The starting design is a 124-residue nanobody directed at a cupin type-1 domain-containing protein from Alphaproteobacteria.

Target sequence: MDQPEPHHLPPSTPFPNSPLPLLVYHDALPSDPAAVESLFARHGWTAAWVNGVYPFHHWHSSAHEVLGCTRGQARLRLGGPEGLLLDAIPGTVLVIPAGVAHCNEGSSPDFQVVGATDGGRDYDIVRGAPTARQRENLATLPLPKSDPVHGPGGPLPRLWRT

Starting design: QVQLVESVGGLVQPGDSLRLSCAASGPFIHGLPYAWFRQVPGKEREFVSHIQQGFPAEYADSVEGRFTISRDSAKRTVYLQMNTLAPEDTAAYYCAAMRNRFGDIYKSENYDSWGQGTLVTVSS

Predicted complex (target, then binder):
Amino acid sequence: MDQPEPHHLPPSTPFPNSPLPLLVYHDALPSDPAAVESLFARHGWTAAWVNGVYPFHHWHSSAHEVLGCTRGQARLRLGGPEGLLLDAIPGTVLVIPAGVAHCNEGSSPDFQVVGATDGGRDYDIVRGAPTARQRENLATLPLPKSDPVHGPGGPLPRLWRT
Amino acid sequence: QVQLVESVGGLVQPGDSLRLSCAASGPFIHGLPYAWFRQVPGKEREFVSHIQQGFPAEYADSVEGRFTISRDSAKRTVYLQMNTLAPEDTAAYYCAAMRNRFGDIYKSENYDSWGQGTLVTVSS
Repeated sequence: MDQPEPHHLPPSTPFPNSPLPLLVYHDALPSDPAAVESLFARHGWTAAWVNGVYPFHHWHSSAHEVLGCTRGQARLRLGGPEGLLLDAIPGTVLVIPAGVAHCNEGSSPDFQVVGATDGGRDYDIVRGAPTARQRENLATLPLPKSDPVHGPGGPLPRLWRT
Repeated sequence: QVQLVESVGGLVQPGDSLRLSCAASGPFIHGLPYAWFRQVPGKEREFVSHIQQGFPAEYADSVEGRFTISRDSAKRTVYLQMNTLAPEDTAAYYCAAMRNRFGDIYKSENYDSWGQGTLVTVSS
């Protein structure tokens, strides 16, 4: 079973980030977006979409998110402007805890991800510091029962222990 | 492909309200930008309103303050609440979706999917 790279991203004002690690898988996907959607959905990560990543720092208070790169490439900044710089290429999977900022700092024209959320939750897009409601969202959001790549027996439930 | 189905429009009096809905189905529809356009016969389609998750709604000047666009992600539905309707609001109203969420929202040619249109008539 492939293990993800965990990255702990401490708060970086104004971004809350998360005590839960960002998880990164390499070469972990089929190439077809429909097959990626099916993989994530089998593991409870649904409400799938296909697009790029926004070129501004943003985070979500109400959902944990998975991104799977299926085409092209992008430099992604995780955890705020001074955070982790990561190259996303086909097969790269990012499991992004609620609160963790992410930004596209440059991408090929054909850069494409399949995105989904744990439990298919709808999400906000936050660009600044959390409001009181957004802090409550972060504090009460359930932990996923399943890893989007490997399912309930996968690394995520173990790595996202509090 | 994305399919869009508008609710039935109607005939109303000046000052009345009407709400249109647009149900979306198909692959990868979450997070798509949606818009309403309208068209008077013999004229170009006119931008009315736009909604995209995480961004302020946009409105044409002619409807701002009277119309409200919203969405319900669970129902995969976009709404247009039209208040204080006037005869100049008479048109066919179209729901549209844009696969490239970075496209110019005001240009009808950037929308890949369109509903069949629904007629709203405000008596004069």

All structures and effects on binding here are computed, with nothing measured experimentally. Residues are numbered sequentially along each chain, not by an antibody scheme.

In the binder's CDR1, F28 lies against target P33, E37, A48, W49 and V50. CDR2 meets target Y54, F56 and Y123, while CDR3 covers target W49, N51, G52 and Y54. Framework residues R71 and S73 make polar contacts with target D122. This design is the first reference, the running best from which each variant is made.

## Variant 1: positions 53 and 55

CDR2 takes two replacements, Q to V at position 53 and F to L at position 55. Q53 rests on target Y123 and hydrogen-bonds to its backbone; F55 touches target Y54 and F56. The variant ranks worse. It has no reliable pose, and neither replacement can be blamed individually.

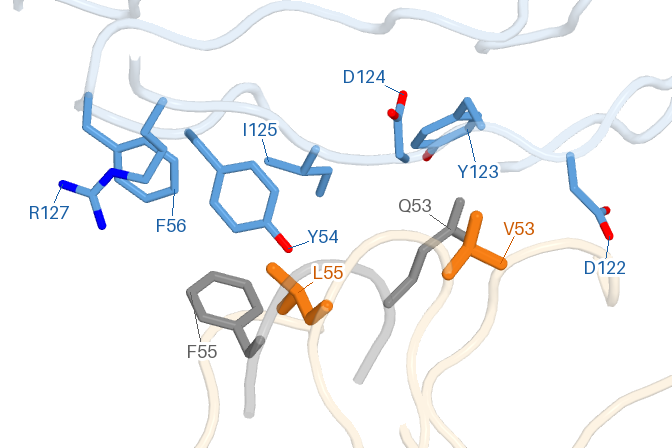
Q to V at 53 and F to L at 55, with old side chains gray, new ones orange, and target residues including Y54, F56 and Y123 blue. In every panel, a dashed line is a polar contact in that particular model; the discussion ignores those that don't recur across predictions.

## Variant 2: position 53

Q to L at position 53 removes the amide that bonds to target Y123. The modelled interaction gets stronger, and this becomes the reference. L53 lies against target D122 and Y123, and binder R101 gains a hydrogen bond to Y123. Nonpolar packing probably serves this spot better than the amide does.

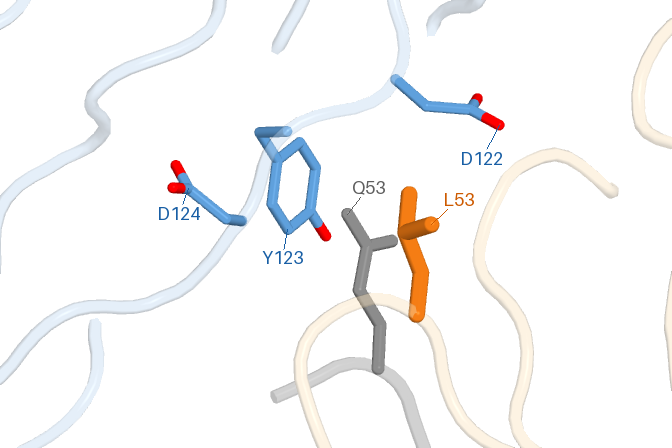
Q to L at 53, beside target D122, Y123 and D124.

## Variant 3: position 108

S to E at position 108 adds charge at a CDR3 site with no lasting target contact. It is predicted to be tolerated, ranking about level, and the reference stays. E108 also stays clear of the target, which may explain the indifference.

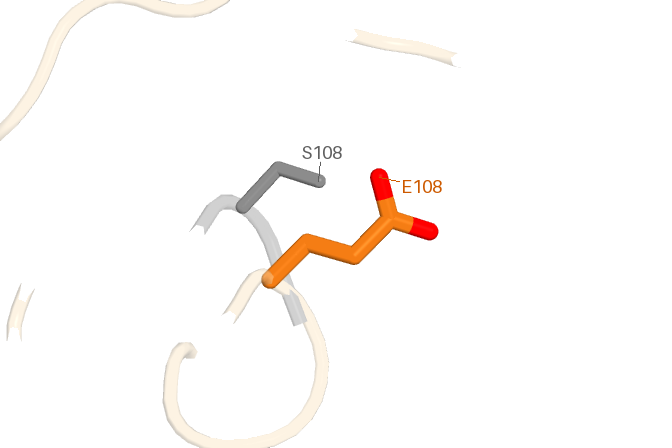
S to E at 108, with no target residue nearby.

## Variant 4: positions 55 and 105

F to L at position 55 comes with I to P at position 105. In the reference, F55 touches target Y54 and I125, while I105 in CDR3 has no regular partner. The pair is superior by the score, and both are carried forward. L55 keeps those neighbors, P105 remains off the target, and binder F102 now reaches target P55. Leucine may fit more easily, or proline may stiffen CDR3; their effects cannot be separated.

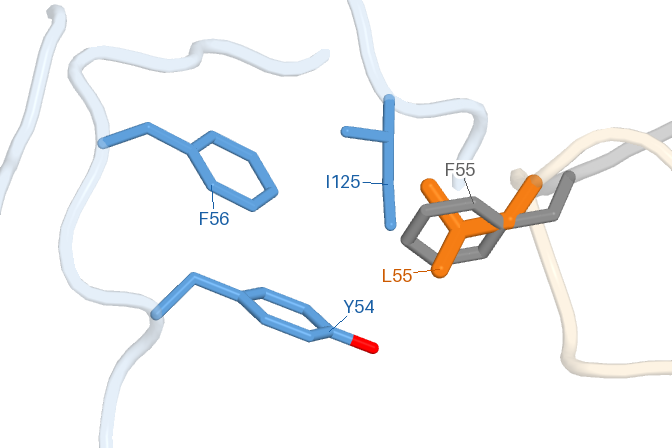
F to L at 55, beside target Y54, F56 and I125.

## Variant 5: position 53

L to A at position 53 trims the side chain covering target D122 and Y123. This ranks far worse, and no dependable pose emerges. A methyl group is probably too short to cover that surface.

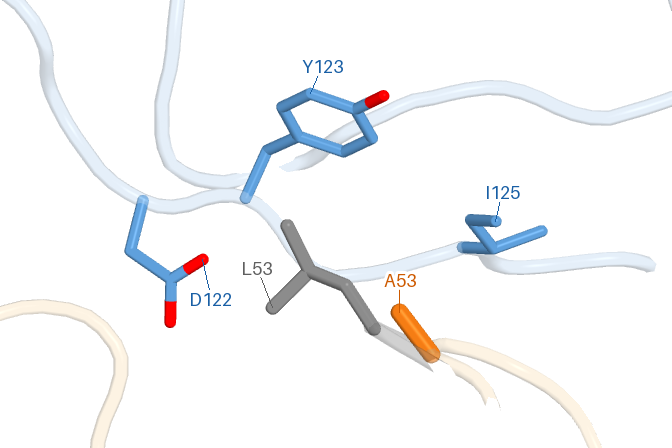
L to A at 53, near target D122, Y123 and I125.

## Variant 6: positions 28 and 100

F to L at position 28 is paired with N to T at position 100. F28 sits among target P33, E37, A48, W49 and V50, whereas N100 in CDR3 only grazes target N51. The combination is predicted to be very damaging, leaving the binder's placement uncertain. The lost ring is a plausible cause, though threonine may contribute.

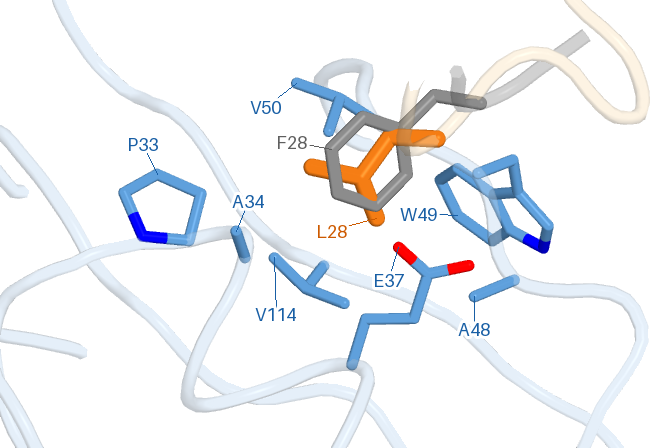
F to L at 28, near target P33, E37, W49 and V50.

## Variant 7: positions 28 and 52

F to Y at position 28 adds a hydroxyl to that same ring, and Q to L at position 52 removes a CDR2 amide that hydrogen-bonds to target Y54. Together they are expected to hurt badly. Without a trustworthy pose, either could be responsible.

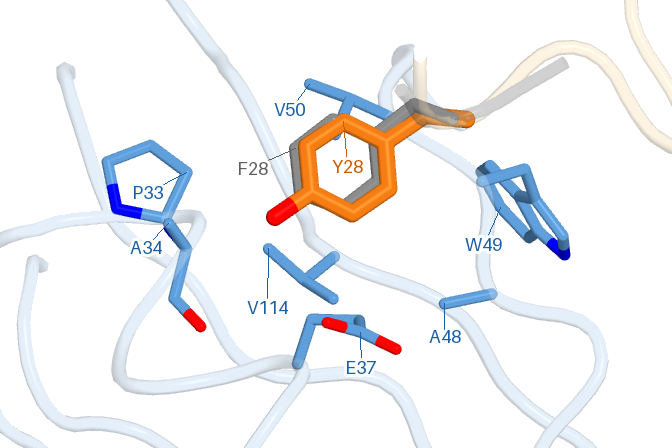
F to Y at 28, near target P33, A34 and E37.

## Variant 8: position 28

F to Y at position 28 now appears alone, where the ring spans the target's P33 and E37 helix and its A48 to V50 stretch. The variant is far inferior by the score. Y28 hydrogen-bonds to the backbone of target A34 but loses P33, A48 and W49, and binder F102 leaves target P55. Accommodating the hydroxyl seems to cost more in packing than the new bond returns.

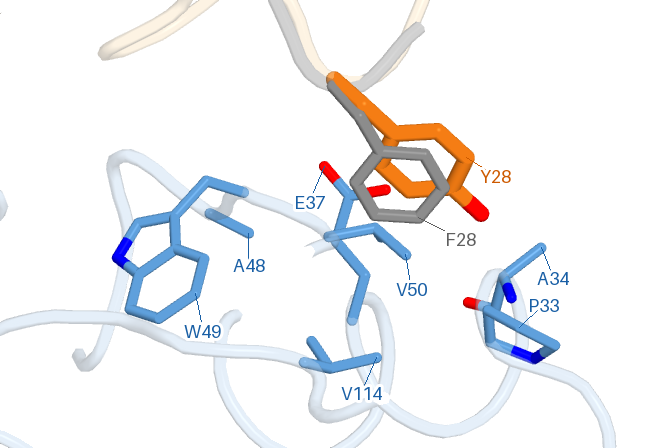
F to Y at 28, beside target A34, E37 and V50.

## Variant 9: position 101

R to H at position 101 shortens a CDR3 residue that lies along target W49, N51 and Y54 and hydrogen-bonds to Y123 and the G52 backbone. The modelled interaction gets much weaker. H101 confines its packing and hydrogen bonds to target N51. Histidine likely lacks the reach to span these aromatic and polar groups.

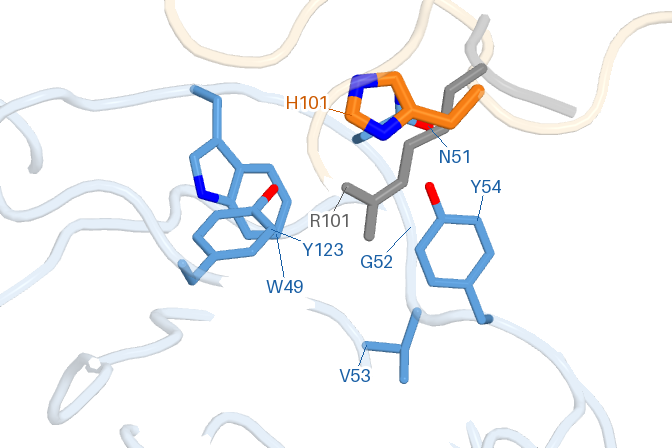
R to H at 101, among target W49, N51, G52, Y54 and Y123.

## Variant 10: position 33

P to V at position 33 alters the binder's own P33, a CDR1 residue without sustained target contact. The variant ranks better and becomes the reference. V33 has no steady partner either, and binder H30 loses a hydrogen bond to target D122, so contacts do not explain the gain. Removing proline's backbone restraint may let the loop settle differently.

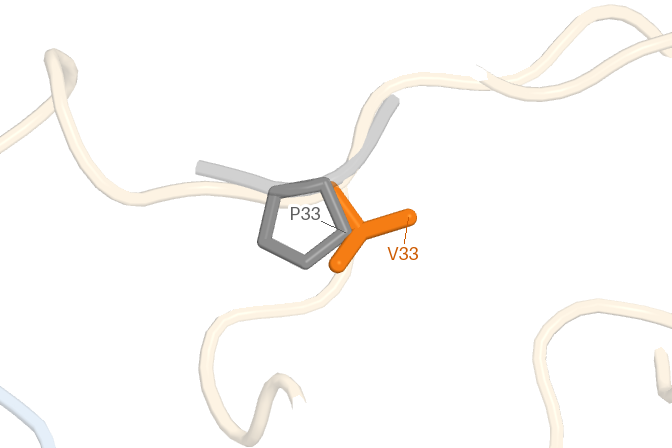
P to V at binder position 33, with no target residue close enough to draw.

## Variant 11: position 28

F to Y at position 28 returns with binder V33 in place; F28 still touches target P33, E37, A48, W49 and V50. It ranks worse. Y28 hydrogen-bonds to target E37 and the A34 backbone, and keeps all its packing except on P33. That retained packing may explain the milder penalty, but extra hydrogen bonds again bring no net predicted benefit.

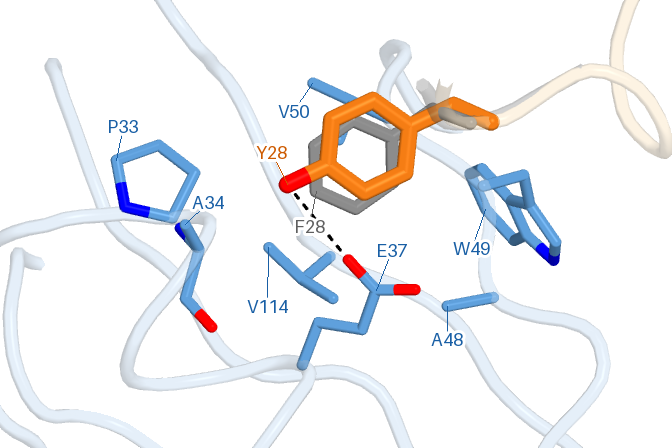
F to Y at 28, among target A34, E37, A48, W49 and V50.

## Variant 12: position 54

G to Y at position 54 puts a large ring on a CDR2 residue whose backbone hydrogen-bonds to that of target I125. This is predicted to be severely damaging, with no convincing pose. Glycine's small size or backbone freedom probably permits the close approach of the chains.

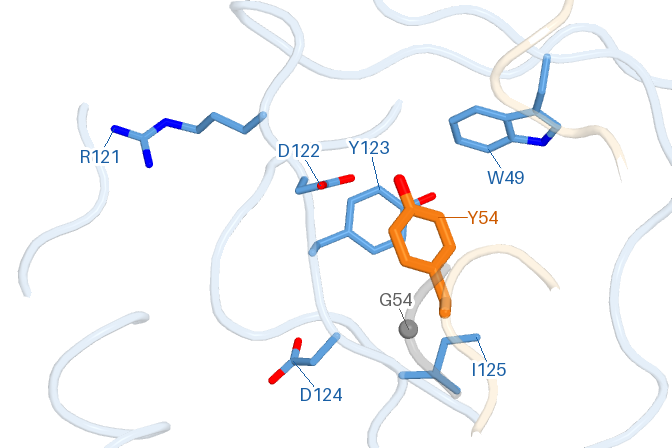
G to Y at binder position 54, near target W49, Y123 and I125.

## Variant 13: position 31

G to L at position 31 adds bulk where CDR1 just brushes target W49 and N51. The design ranks far worse and cannot be placed reliably. Leucine may crowd the interface or distort the loop: light contact need not mean spare room.

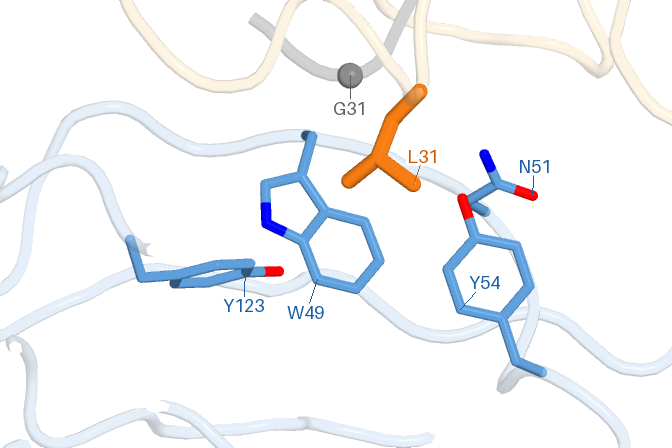
G to L at 31, near target W49, N51, Y54 and Y123.

## Variant 14: positions 54 and 102

G to D at position 54 accompanies F to L at position 102. G54 pairs with the backbone of target I125, and F102 covers target G52 through P55. The result is far inferior by the score, its pose unresolved. Disturbed backbone pairing, lost aromatic surface, or both could account for it.

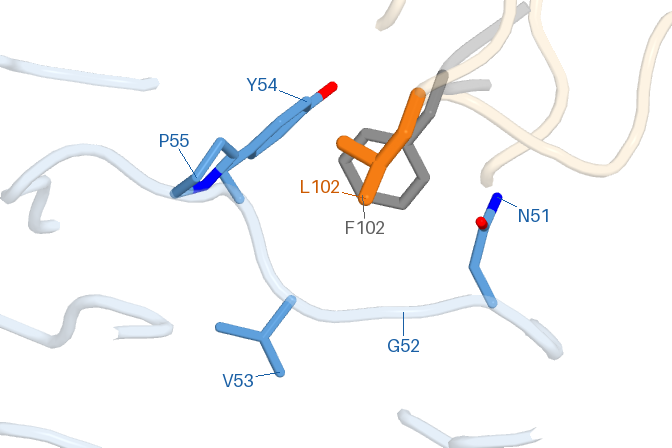
F to L at 102, beside target G52, V53, Y54 and P55.

## Variant 15: position 28

F to Q at position 28 substitutes a polar amide for the ring lying between the target's P33 and V50 segments. It is expected to hurt greatly, and no clear pose results. Glutamine probably cannot supply the flat, nonpolar face this patch favors.

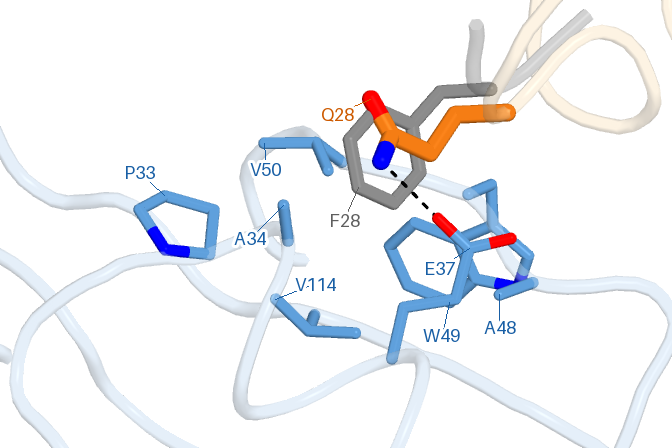
F to Q at 28, near target P33, E37, W49 and V50.

## Variant 16: positions 54 and 101

G to Q at position 54 is combined with R to D at position 101. G54 bonds to the target's I125 backbone, while R101 links target W49, N51, G52, Y54 and Y123. The modelled interaction weakens sharply, and the arrangement is uncertain. Added bulk at 54 and a short, oppositely charged residue at 101 are both plausible causes.

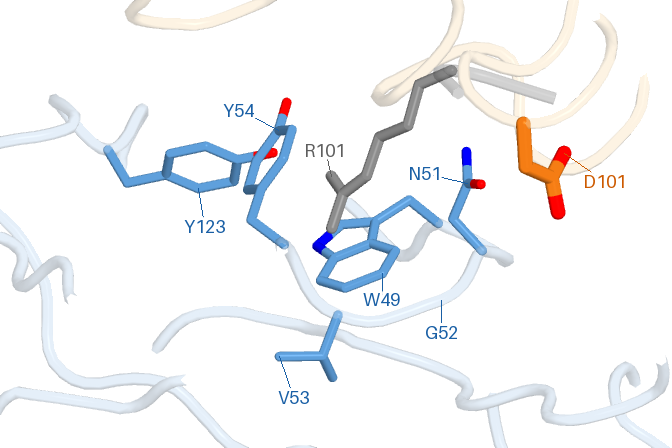
R to D at 101, laid onto the earlier design's pose, near target W49, N51, Y54 and Y123.

## Variant 17: position 32

L to A at position 32 shrinks a CDR1 residue that does not consistently touch the target. The variant ranks far worse. A32 is likewise out of contact, so the interface offers no direct explanation. Leucine may support the loop from within the nanobody.

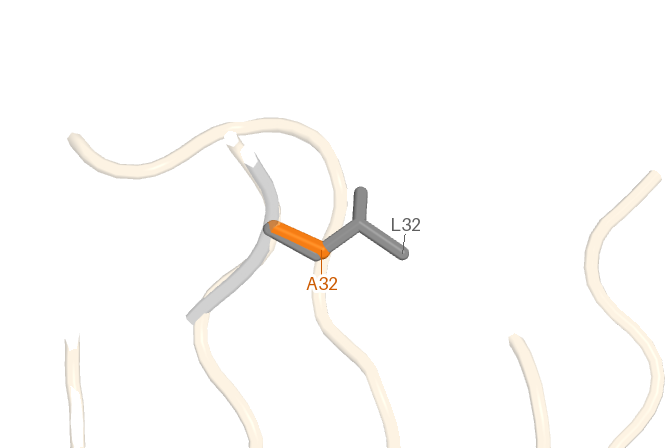
L to A at 32, with no target residue in range.

## Variant 18: position 102

F to W at position 102 enlarges the ring resting on target G52, V53, Y54 and P55. It is inferior by the score. W102 loses target Y54, while binder R101 loses its packing on target W49 and its hydrogen bond to Y123. The larger indole appears to unsettle its neighbor.

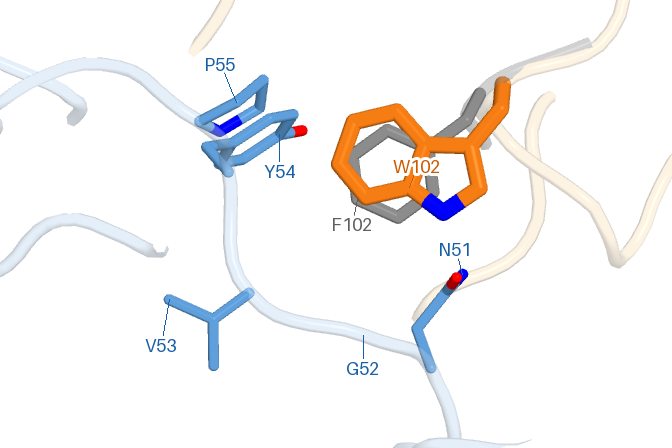
F to W at 102, beside target G52, V53, Y54 and P55.

## The final design and what the predictions favor

The best design is variant 10, which carries Q to L at position 53, F to L at position 55, I to P at position 105 and P to V at position 33. It ranks far better than the start, and its interface is predicted with confidence.

Final design: QVQLVESVGGLVQPGDSLRLSCAASGPFIHGLVYAWFRQVPGKEREFVSHIQLGLPAEYADSVEGRFTISRDSAKRTVYLQMNTLAPEDTAAYYCAAMRNRFGDPYKSENYDSWGQGTLVTVSS

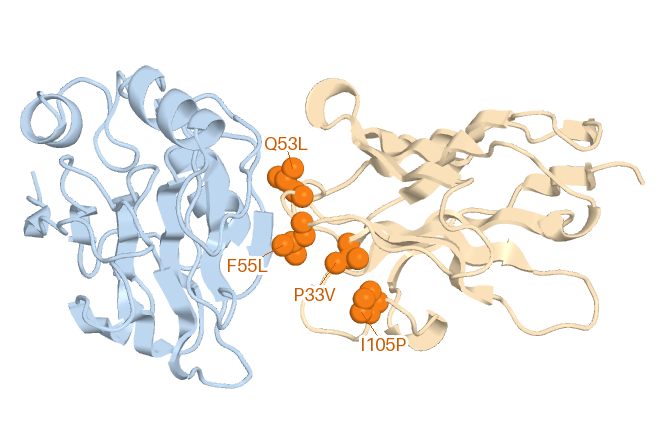
The whole final complex, with the target pale blue, the binder pale orange, and side chains that differ from the start as orange spheres.

The predictions favor a binder that holds three patches. Against target P33, E37 and A48 to V50, they prefer phenylalanine at position 28 over tyrosine or glutamine. Along target D122 to I125, they favor leucine at 53 for packing and glycine at 54 for backbone pairing, with leucine at 55 touching target Y54 and I125. Around target W49 to P55, they favor a long, hydrogen-bonding arginine at 101 and phenylalanine over tryptophan at 102. Binder Q52 also bonds to target Y54, though its contribution is never isolated.

Loop residues with little or no contact matter too: the predictions support binder G31, L32 and V33, while P105 is supported only together with L55. They argue against adding bulk at glycines 31 and 54, shortening binder L32, L53 or R101, and trading aromatic packing for extra hydrogen bonds.